# Editing a helical minibinder against a streptococcal polysaccharide deacetylase

The surface covered by this binder consisted mostly of loops, with a few helical residues alongside. It offered tyrosine and tryptophan rings, exposed backbone groups, and a mix of acidic and basic side chains. It belongs to a polysaccharide deacetylase family protein from Streptococcus, and the sequence used may represent just one domain. All structures and binding outcomes here came from computation, not from laboratory measurement.

Target sequence: MVALTFDDGPNPATTNQALDTLSKYGIKATFFVLGKNVSGNEEILKRMKSDGHVIGNHSWSHPVLSKLSLDEAKKQITDTEDALTKVLGSSSKLMRPPYGAITDDIRNSLDLSFIMWDVDSLDWKSKNEAAILTEIQRQVRNGSIILMHDIHAETVNALPKIIDYLKEQGYHFVTVPEMLNSRLKAHELFYDRDQ

Starting binder, 91 residues: DELKRVKKELKEVNDELLEVDKEVAYARNRKFVWKRRLKTPDKKDVKMTKSYYESYKKELAKLEVEESKIEKVNDFYKKKLKKVKKKLGEA

Computed backbone of the complex, before any changes:
């Protein structure tokens, strides 16, 4: 099993293409969205939920949370929780820290599960379809949580080839809650199926 | 005029510090992920996994040195700004 995850959305230019591809393949994924991107993208978010995807918190504005005061870091997260709950009616209780940077104090102060990654596609750096696929091929293994960004055209354009490769290798696709199941606990960090 | 120049220098150093802070955070996470992979039972990949881990450890150390250097320059301009403001406010 593998979990496809996408950070920094929604982006009206690219996120719907990612959703179209996932729907075509019958795949559910997990999206970690920025609070600043909620306003004006409510319909994309409702589509994500209706399509069966899980929507998690990626802070409001993508700061290095560990460089903020505790109150400022919590506000980044709680404002985003409020915005998502207003649009979607519920919270997944999942959060991914920008850059993977979070302190124990922040984690322990919030009733959320913190989702990291095992496979970094490096899509944000390479901006190249073939390079993105190559990085996933090099790193992926059973139980991997794969980091991608649905805000990049190259990523969403590569997605069919990424899915085809992973299916060819015998992986099935799950959301992060499906992968972790009863292992999900508040305040904890999760890097892959095994934690 | 001195105030304006010092403010400009502080902004430039602070922007540089913000960028290196992002790189350090990402590099720290990558080192940790590959340290966890060293627990992999597949012995065929142990040497390759160690090589990646050591490379990322070296990358983080280099970035932490650069971060420390930029932090010192940032502190210098913060102190200079306070002195310039005090001089103007006490005249």

At the start, helix 1 of the binder made most of the contacts, running from the target's K67 and Y99 past W117 and D118 to R141 and Y191. The following loop and helix 2 supplied the rest. A script chose the edits, and each step was built on the current lead and compared with it.

## Step 1: E12I

This edit replaced a glutamate in binder helix 1 with a hydrophobic isoleucine. E12 had no persistent contact with the target.

Predicted binding was essentially unchanged, so the starting design remained the current lead. I12 did not reach the target either, which probably explains why removing the charge mattered so little.

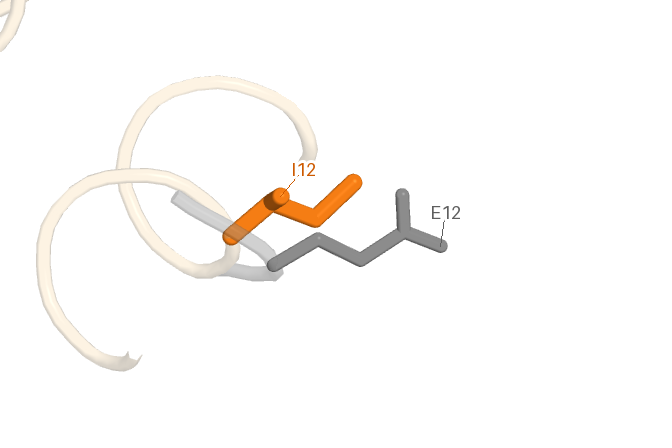
The E12I site, with the old side chain in gray and the new one in orange; target residues are blue in these close-ups, but none was near enough to draw here. In every panel, a dashed line is a polar contact in that particular model; the description keeps to bonds found in a majority of the models.

## Step 2: K22N and Y26E

Both edits fell in helix 1. Binder K22 had rested against target Y99, while the ring of Y26 had touched the target's Y99, W117 and W124.

The modelled interaction got weaker, and the pair was dropped. N22 still touched Y99 and added a hydrogen bond to it. E26 hydrogen-bonded to W124, but lost the other rings and brought a negative charge close to target D120. Binder D21 also lost its salt bridge to target K67. Reduced aromatic contact and charge repulsion were plausible causes, although neither edit was tested alone.

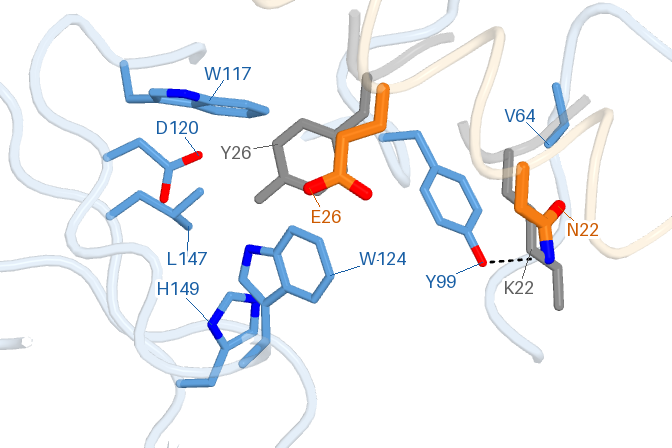
Y26E and K22N, shown with target V64, Y99, W117, D120, W124, L147 and H149.

## Step 3: F32L

Binder F32, in helix 1, had lain against target Y191. The edit exchanged its ring for a smaller aliphatic side chain.

This was predicted to be harmless but brought no gain, and the current lead kept F32. Leucine still met Y191, while contacts elsewhere were both gained and lost. A nonpolar side chain apparently sufficed here, without needing to be aromatic.

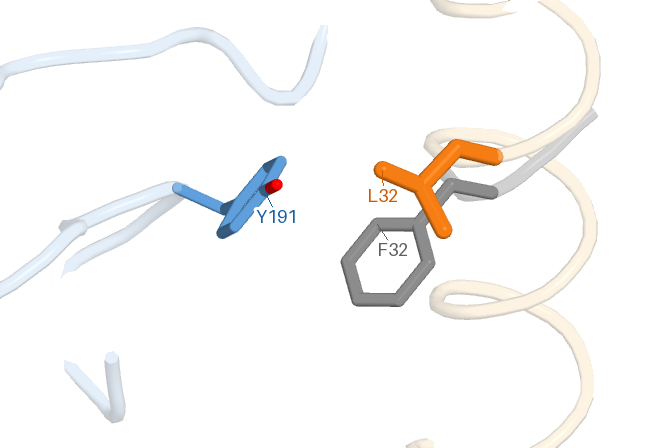
F32L beside target Y191.

## Step 4: K22R and Y52D

In helix 1, binder K22 had contacted target Y99. In helix 2, Y52 had leaned on target R138 and hydrogen-bonded to it.

The double edit ranked lower and was not kept. R22 stayed on Y99 and gained a hydrogen bond, whereas the short D52 lost touch with the target. Elsewhere, binder E59 paired with target R138, but binder R30 and K78 approached like charges, and the links from binder D21 to target K67 and binder T40 to target R141 broke. Lost reach at position 52 was a reasonable suspect, though this step could not separate the edits.

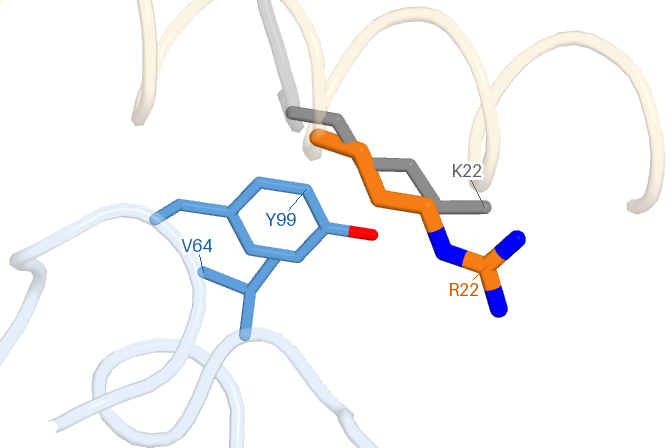
K22R with target V64 and Y99.

## Step 5: E59T

This edit put a small, neutral threonine in helix 2, where binder E59 had made no lasting contact in the current lead.

Predicted binding was stronger, and the E59T design became the current lead. T59 made no contact of its own. In helix 1, however, K22, N29 and R30 picked up target V64, G100 and W117 respectively, while Y26 left Y99. The binder may have settled slightly differently, but the contacts did not directly explain the gain.

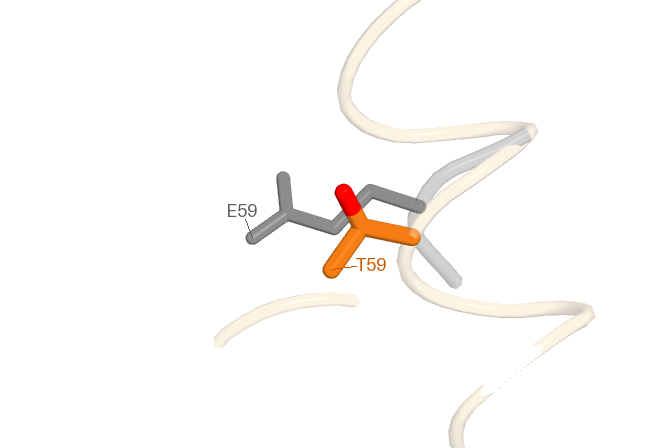
The E59T site, with no target residue close enough to draw.

## Step 6: Y26F and F32L

These helix 1 edits removed a hydroxyl at one position and a ring at the other. Binder Y26 had been touching target W117 and W124 and hydrogen-bonding to D120, while F32 sat against target Y191.

Together they were predicted to be harmful, and both were discarded. F26 contacted target L122 and W124 but could not hydrogen-bond to D120, and L32 only grazed Y191. The contacts gained in step 5 also disappeared. Since F32L alone had been tolerated, the missing hydroxyl was the likelier cause, with the caveat that leucine sat less snugly this time.

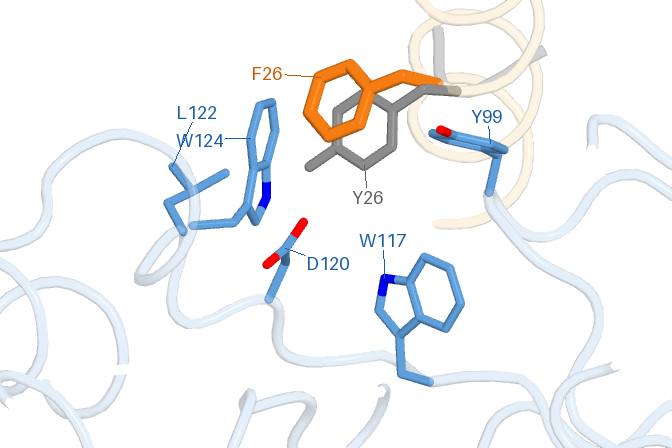
Y26F with target Y99, W117, D120, L122 and W124.

## Step 7: E54D

Binder E54, in helix 2, had not engaged the target. The edit shortened it while preserving its charge.

The ranking hardly moved, and the current lead stood. D54 also stayed clear of the target, so the interface probably had little to respond to.

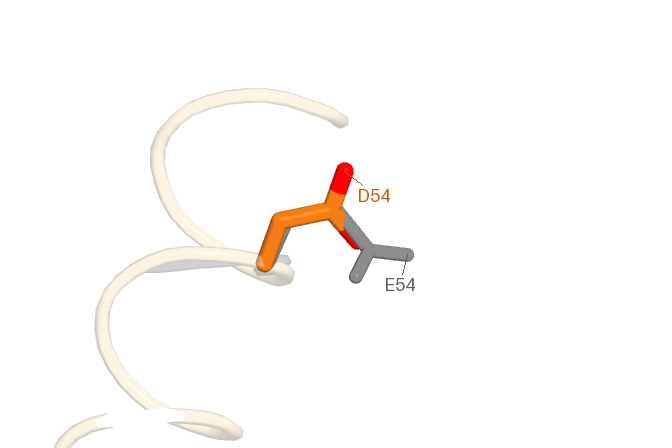
The E54D site, with no target residue in drawing range.

## Step 8: D42E and Y52R

Binder D42, in the loop between the helices, had no regular partner on the target. Y52, in helix 2, had by now been hydrogen-bonding to target E135 while resting on R138.

The modelled interaction got stronger, and both edits joined E59T in the current lead. E42 lay against target R141 and formed a salt bridge with it, presumably helped by its extra methylene. R52 formed a salt bridge with E135, despite the nearby positive charge of R138. In helix 1, A25 gained target V64 and Y99, and R30 moved from W117 to D120. Better charge pairing was the likely benefit, but its division between the edits was unknown.

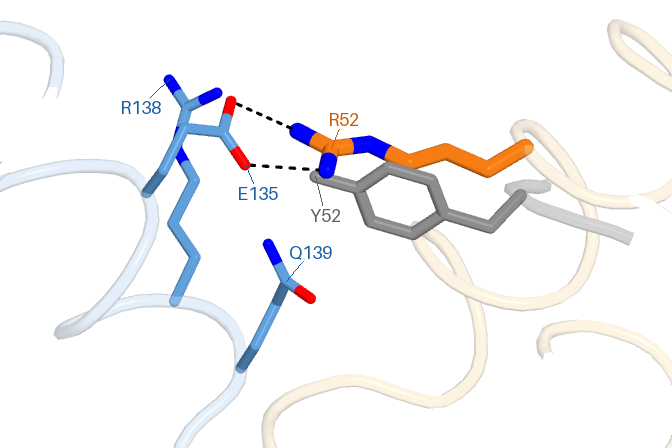
Y52R with target E135, R138 and Q139.

## Step 9: W34Y

Binder W34, in helix 1, had pressed against target Q139. Tyrosine offered a smaller ring with a polar tip.

Predicted binding was much weaker, so tryptophan stayed. Y34 hydrogen-bonded to target R138 but gave up Q139. In the binder's loop, T40 lost its hydrogen bond to target R141, and K44 lost its bond to the backbone of target V140. Binder R30 also shifted toward the like charge of target K125. The broad indole may have held this region in place in a way that a new hydrogen bond could not replace.

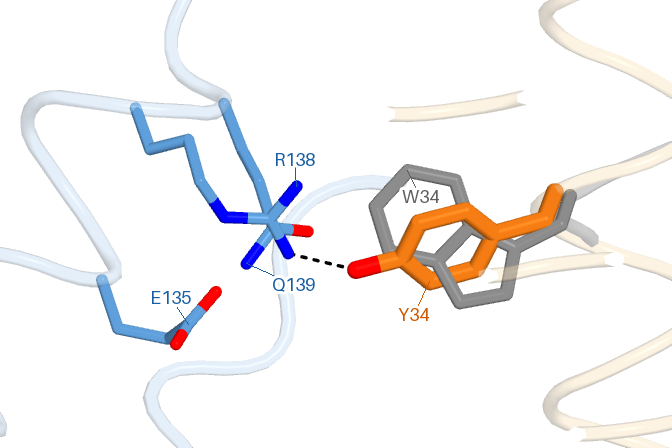
W34Y with target E135, R138 and Q139.

## Step 10: S55D

This edit added a negative charge to helix 2, at a serine that had no sustained contact with the target.

It was predicted to be neutral and was not carried forward. D55 found no partner, suggesting that the charge was too far from the target to matter.

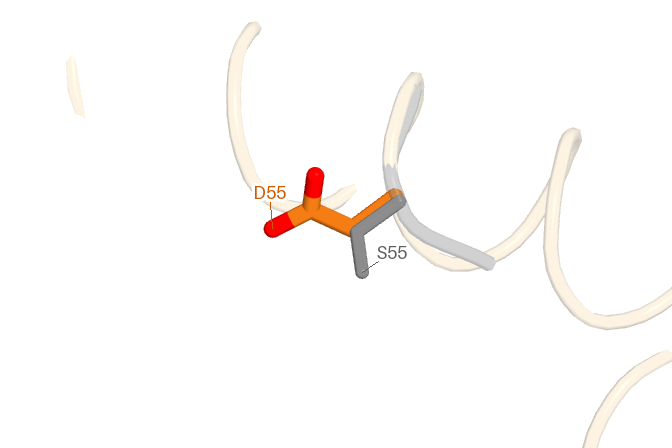
The S55D site, with no target residue near enough to show.

## Step 11: R52K

This edit exchanged one positive side chain for another in helix 2. Binder R52 had been salt-bridged to target E135, close to R138.

The design ranked far lower, and the current lead retained arginine. K52 lost E135 and merely brushed target R138 and V140. Binder R30 also lost its salt bridge to target D120, and binder T40 its hydrogen bond to R141.

Positive charge alone was evidently not enough. Arginine's longer reach and broad guanidinium group probably let it engage E135 where lysine did not. That would also fit the earlier variants, since tyrosine could reach this patch and aspartate could not.

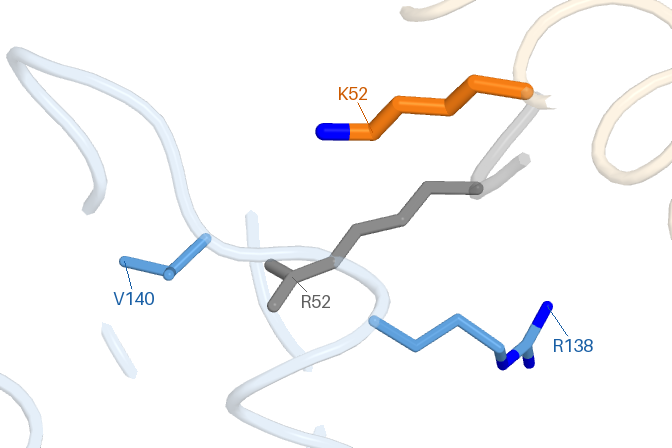
R52K with target R138 and V140, with the old binder overlaid on the new pose.

## Step 12: N29T

Binder N29, in helix 1, had been nestled against target G100 and W117. Threonine kept the position small and polar but introduced a branched side chain.

The edit was expected to enhance affinity, and it was added to the current lead. T29 preserved both contacts and gained hydrogen bonding to the backbone of target Y99 and G100. Its hydroxyl, held close to the helix, probably suited the exposed backbone of this loop better than the asparagine amide had.

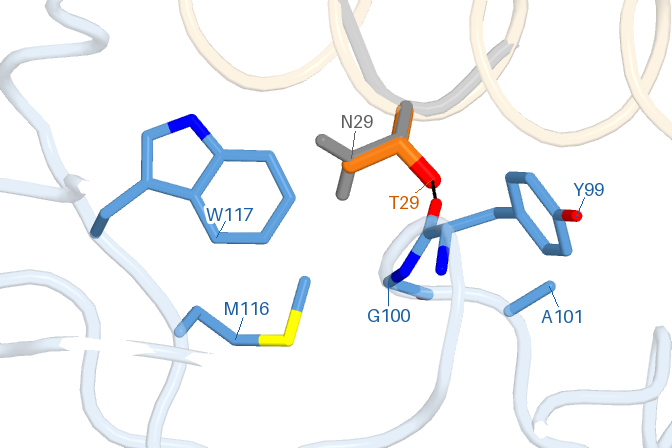
N29T with target Y99, G100, A101, M116 and W117.

## Step 13: K78E

This edit reversed a charge in helix 2. In the current lead, binder K78 had no stable contact with the target.

Predicted binding stayed level, and lysine was retained. E78 formed no salt bridge or other contact, so the sign of this charge seemed unimportant to the interface.

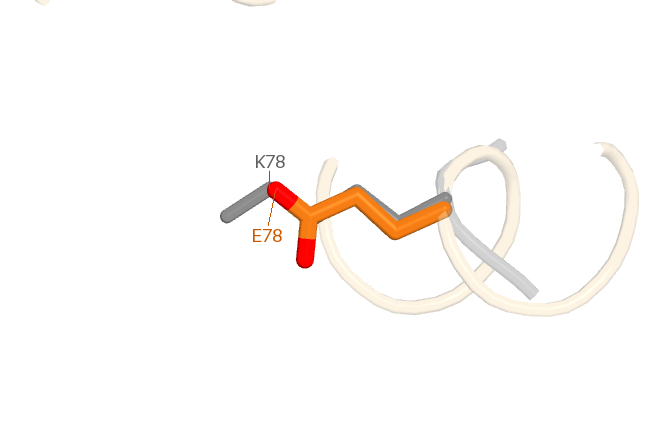
The K78E site, with no target residue close enough to appear.

## Step 14: Y56H

Binder Y56, in helix 2, had only skimmed target L122. Histidine put a smaller ring in its place.

The modelled interaction was about as strong as before, leaving the current lead unchanged. H56 no longer reached the target, which suggested that the glancing contact had contributed little.

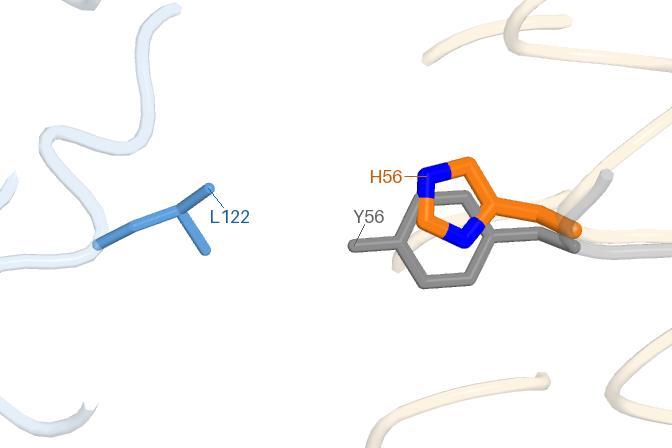
Y56H near target L122.

## Step 15: K22R

Binder K22, in helix 1, had been lying against target V64 and Y99. This time the arginine was introduced alone.

It ranked level with the current lead and was not adopted. R22 touched the same residues, probably because either long side chain could cover them. This made Y52D the more likely source of the loss in step 4, although the surrounding design had changed since then.

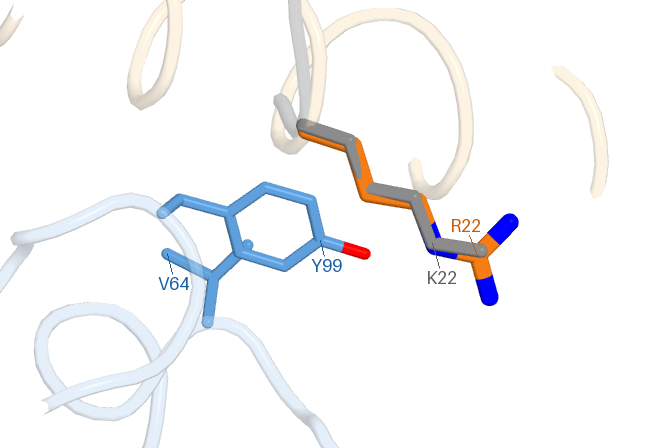
K22R alongside target V64 and Y99.

## The final design

The best design overall was the one from step 12, carrying N29T, D42E, Y52R and E59T. It ranked far higher than the starting binder, and its interface was predicted with confidence.

Final sequence: DELKRVKKELKEVNDELLEVDKEVAYARTRKFVWKRRLKTPEKKDVKMTKSRYESYKKTLAKLEVEESKIEKVNDFYKKKLKKVKKKLGEA

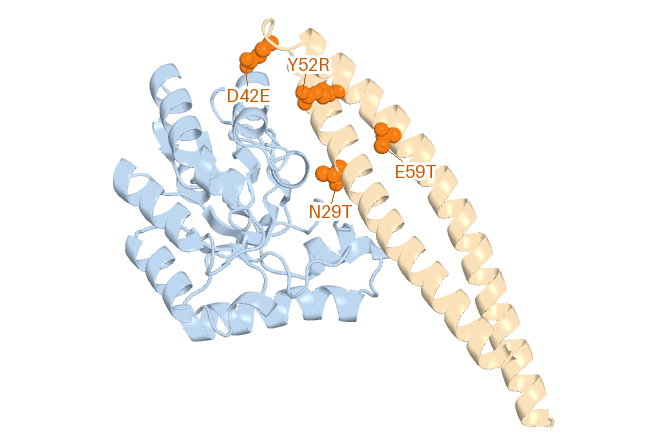
The final complex, with the target in pale blue, the binder in pale orange and the side chains that differ from the start as orange spheres.

## What this target wants from a binder

Along helix 1, the predictions favored tyrosine at 26, with its ring against target Y99 and W124 and its hydroxyl available to D120. They favored threonine at 29 for the backbone of target Y99 and G100, and tryptophan at 34 against target Q139. Position 22 accepted lysine or arginine, and position 32 accepted leucine when edited alone.

Other binder residues carried the modelled interface without being tested. A25 and V33 supplied nonpolar contact, while R30, R36 and R37 paired with target D120, D192 and D118 respectively. Binder E67 paired with target K67.

Beyond helix 1, the predictions favored arginine at 52 for target E135, together with glutamate at 42, which joined binder T40 and D45 around target R141. They also preferred threonine at 59, for reasons that remained unclear. Edits at the peripheral positions 12, 54, 55, 56 and 78 made little difference.

The clearest things to avoid, by these predictions, were tyrosine at 34 and lysine at 52. Aspartate at 52 and glutamate or phenylalanine at 26 also looked unfavorable, though each was tested only alongside another edit. At the central positions, the predictions favored side chains with the reach and shape to meet their target partners, and keeping the same charge or an aromatic ring did not guarantee that.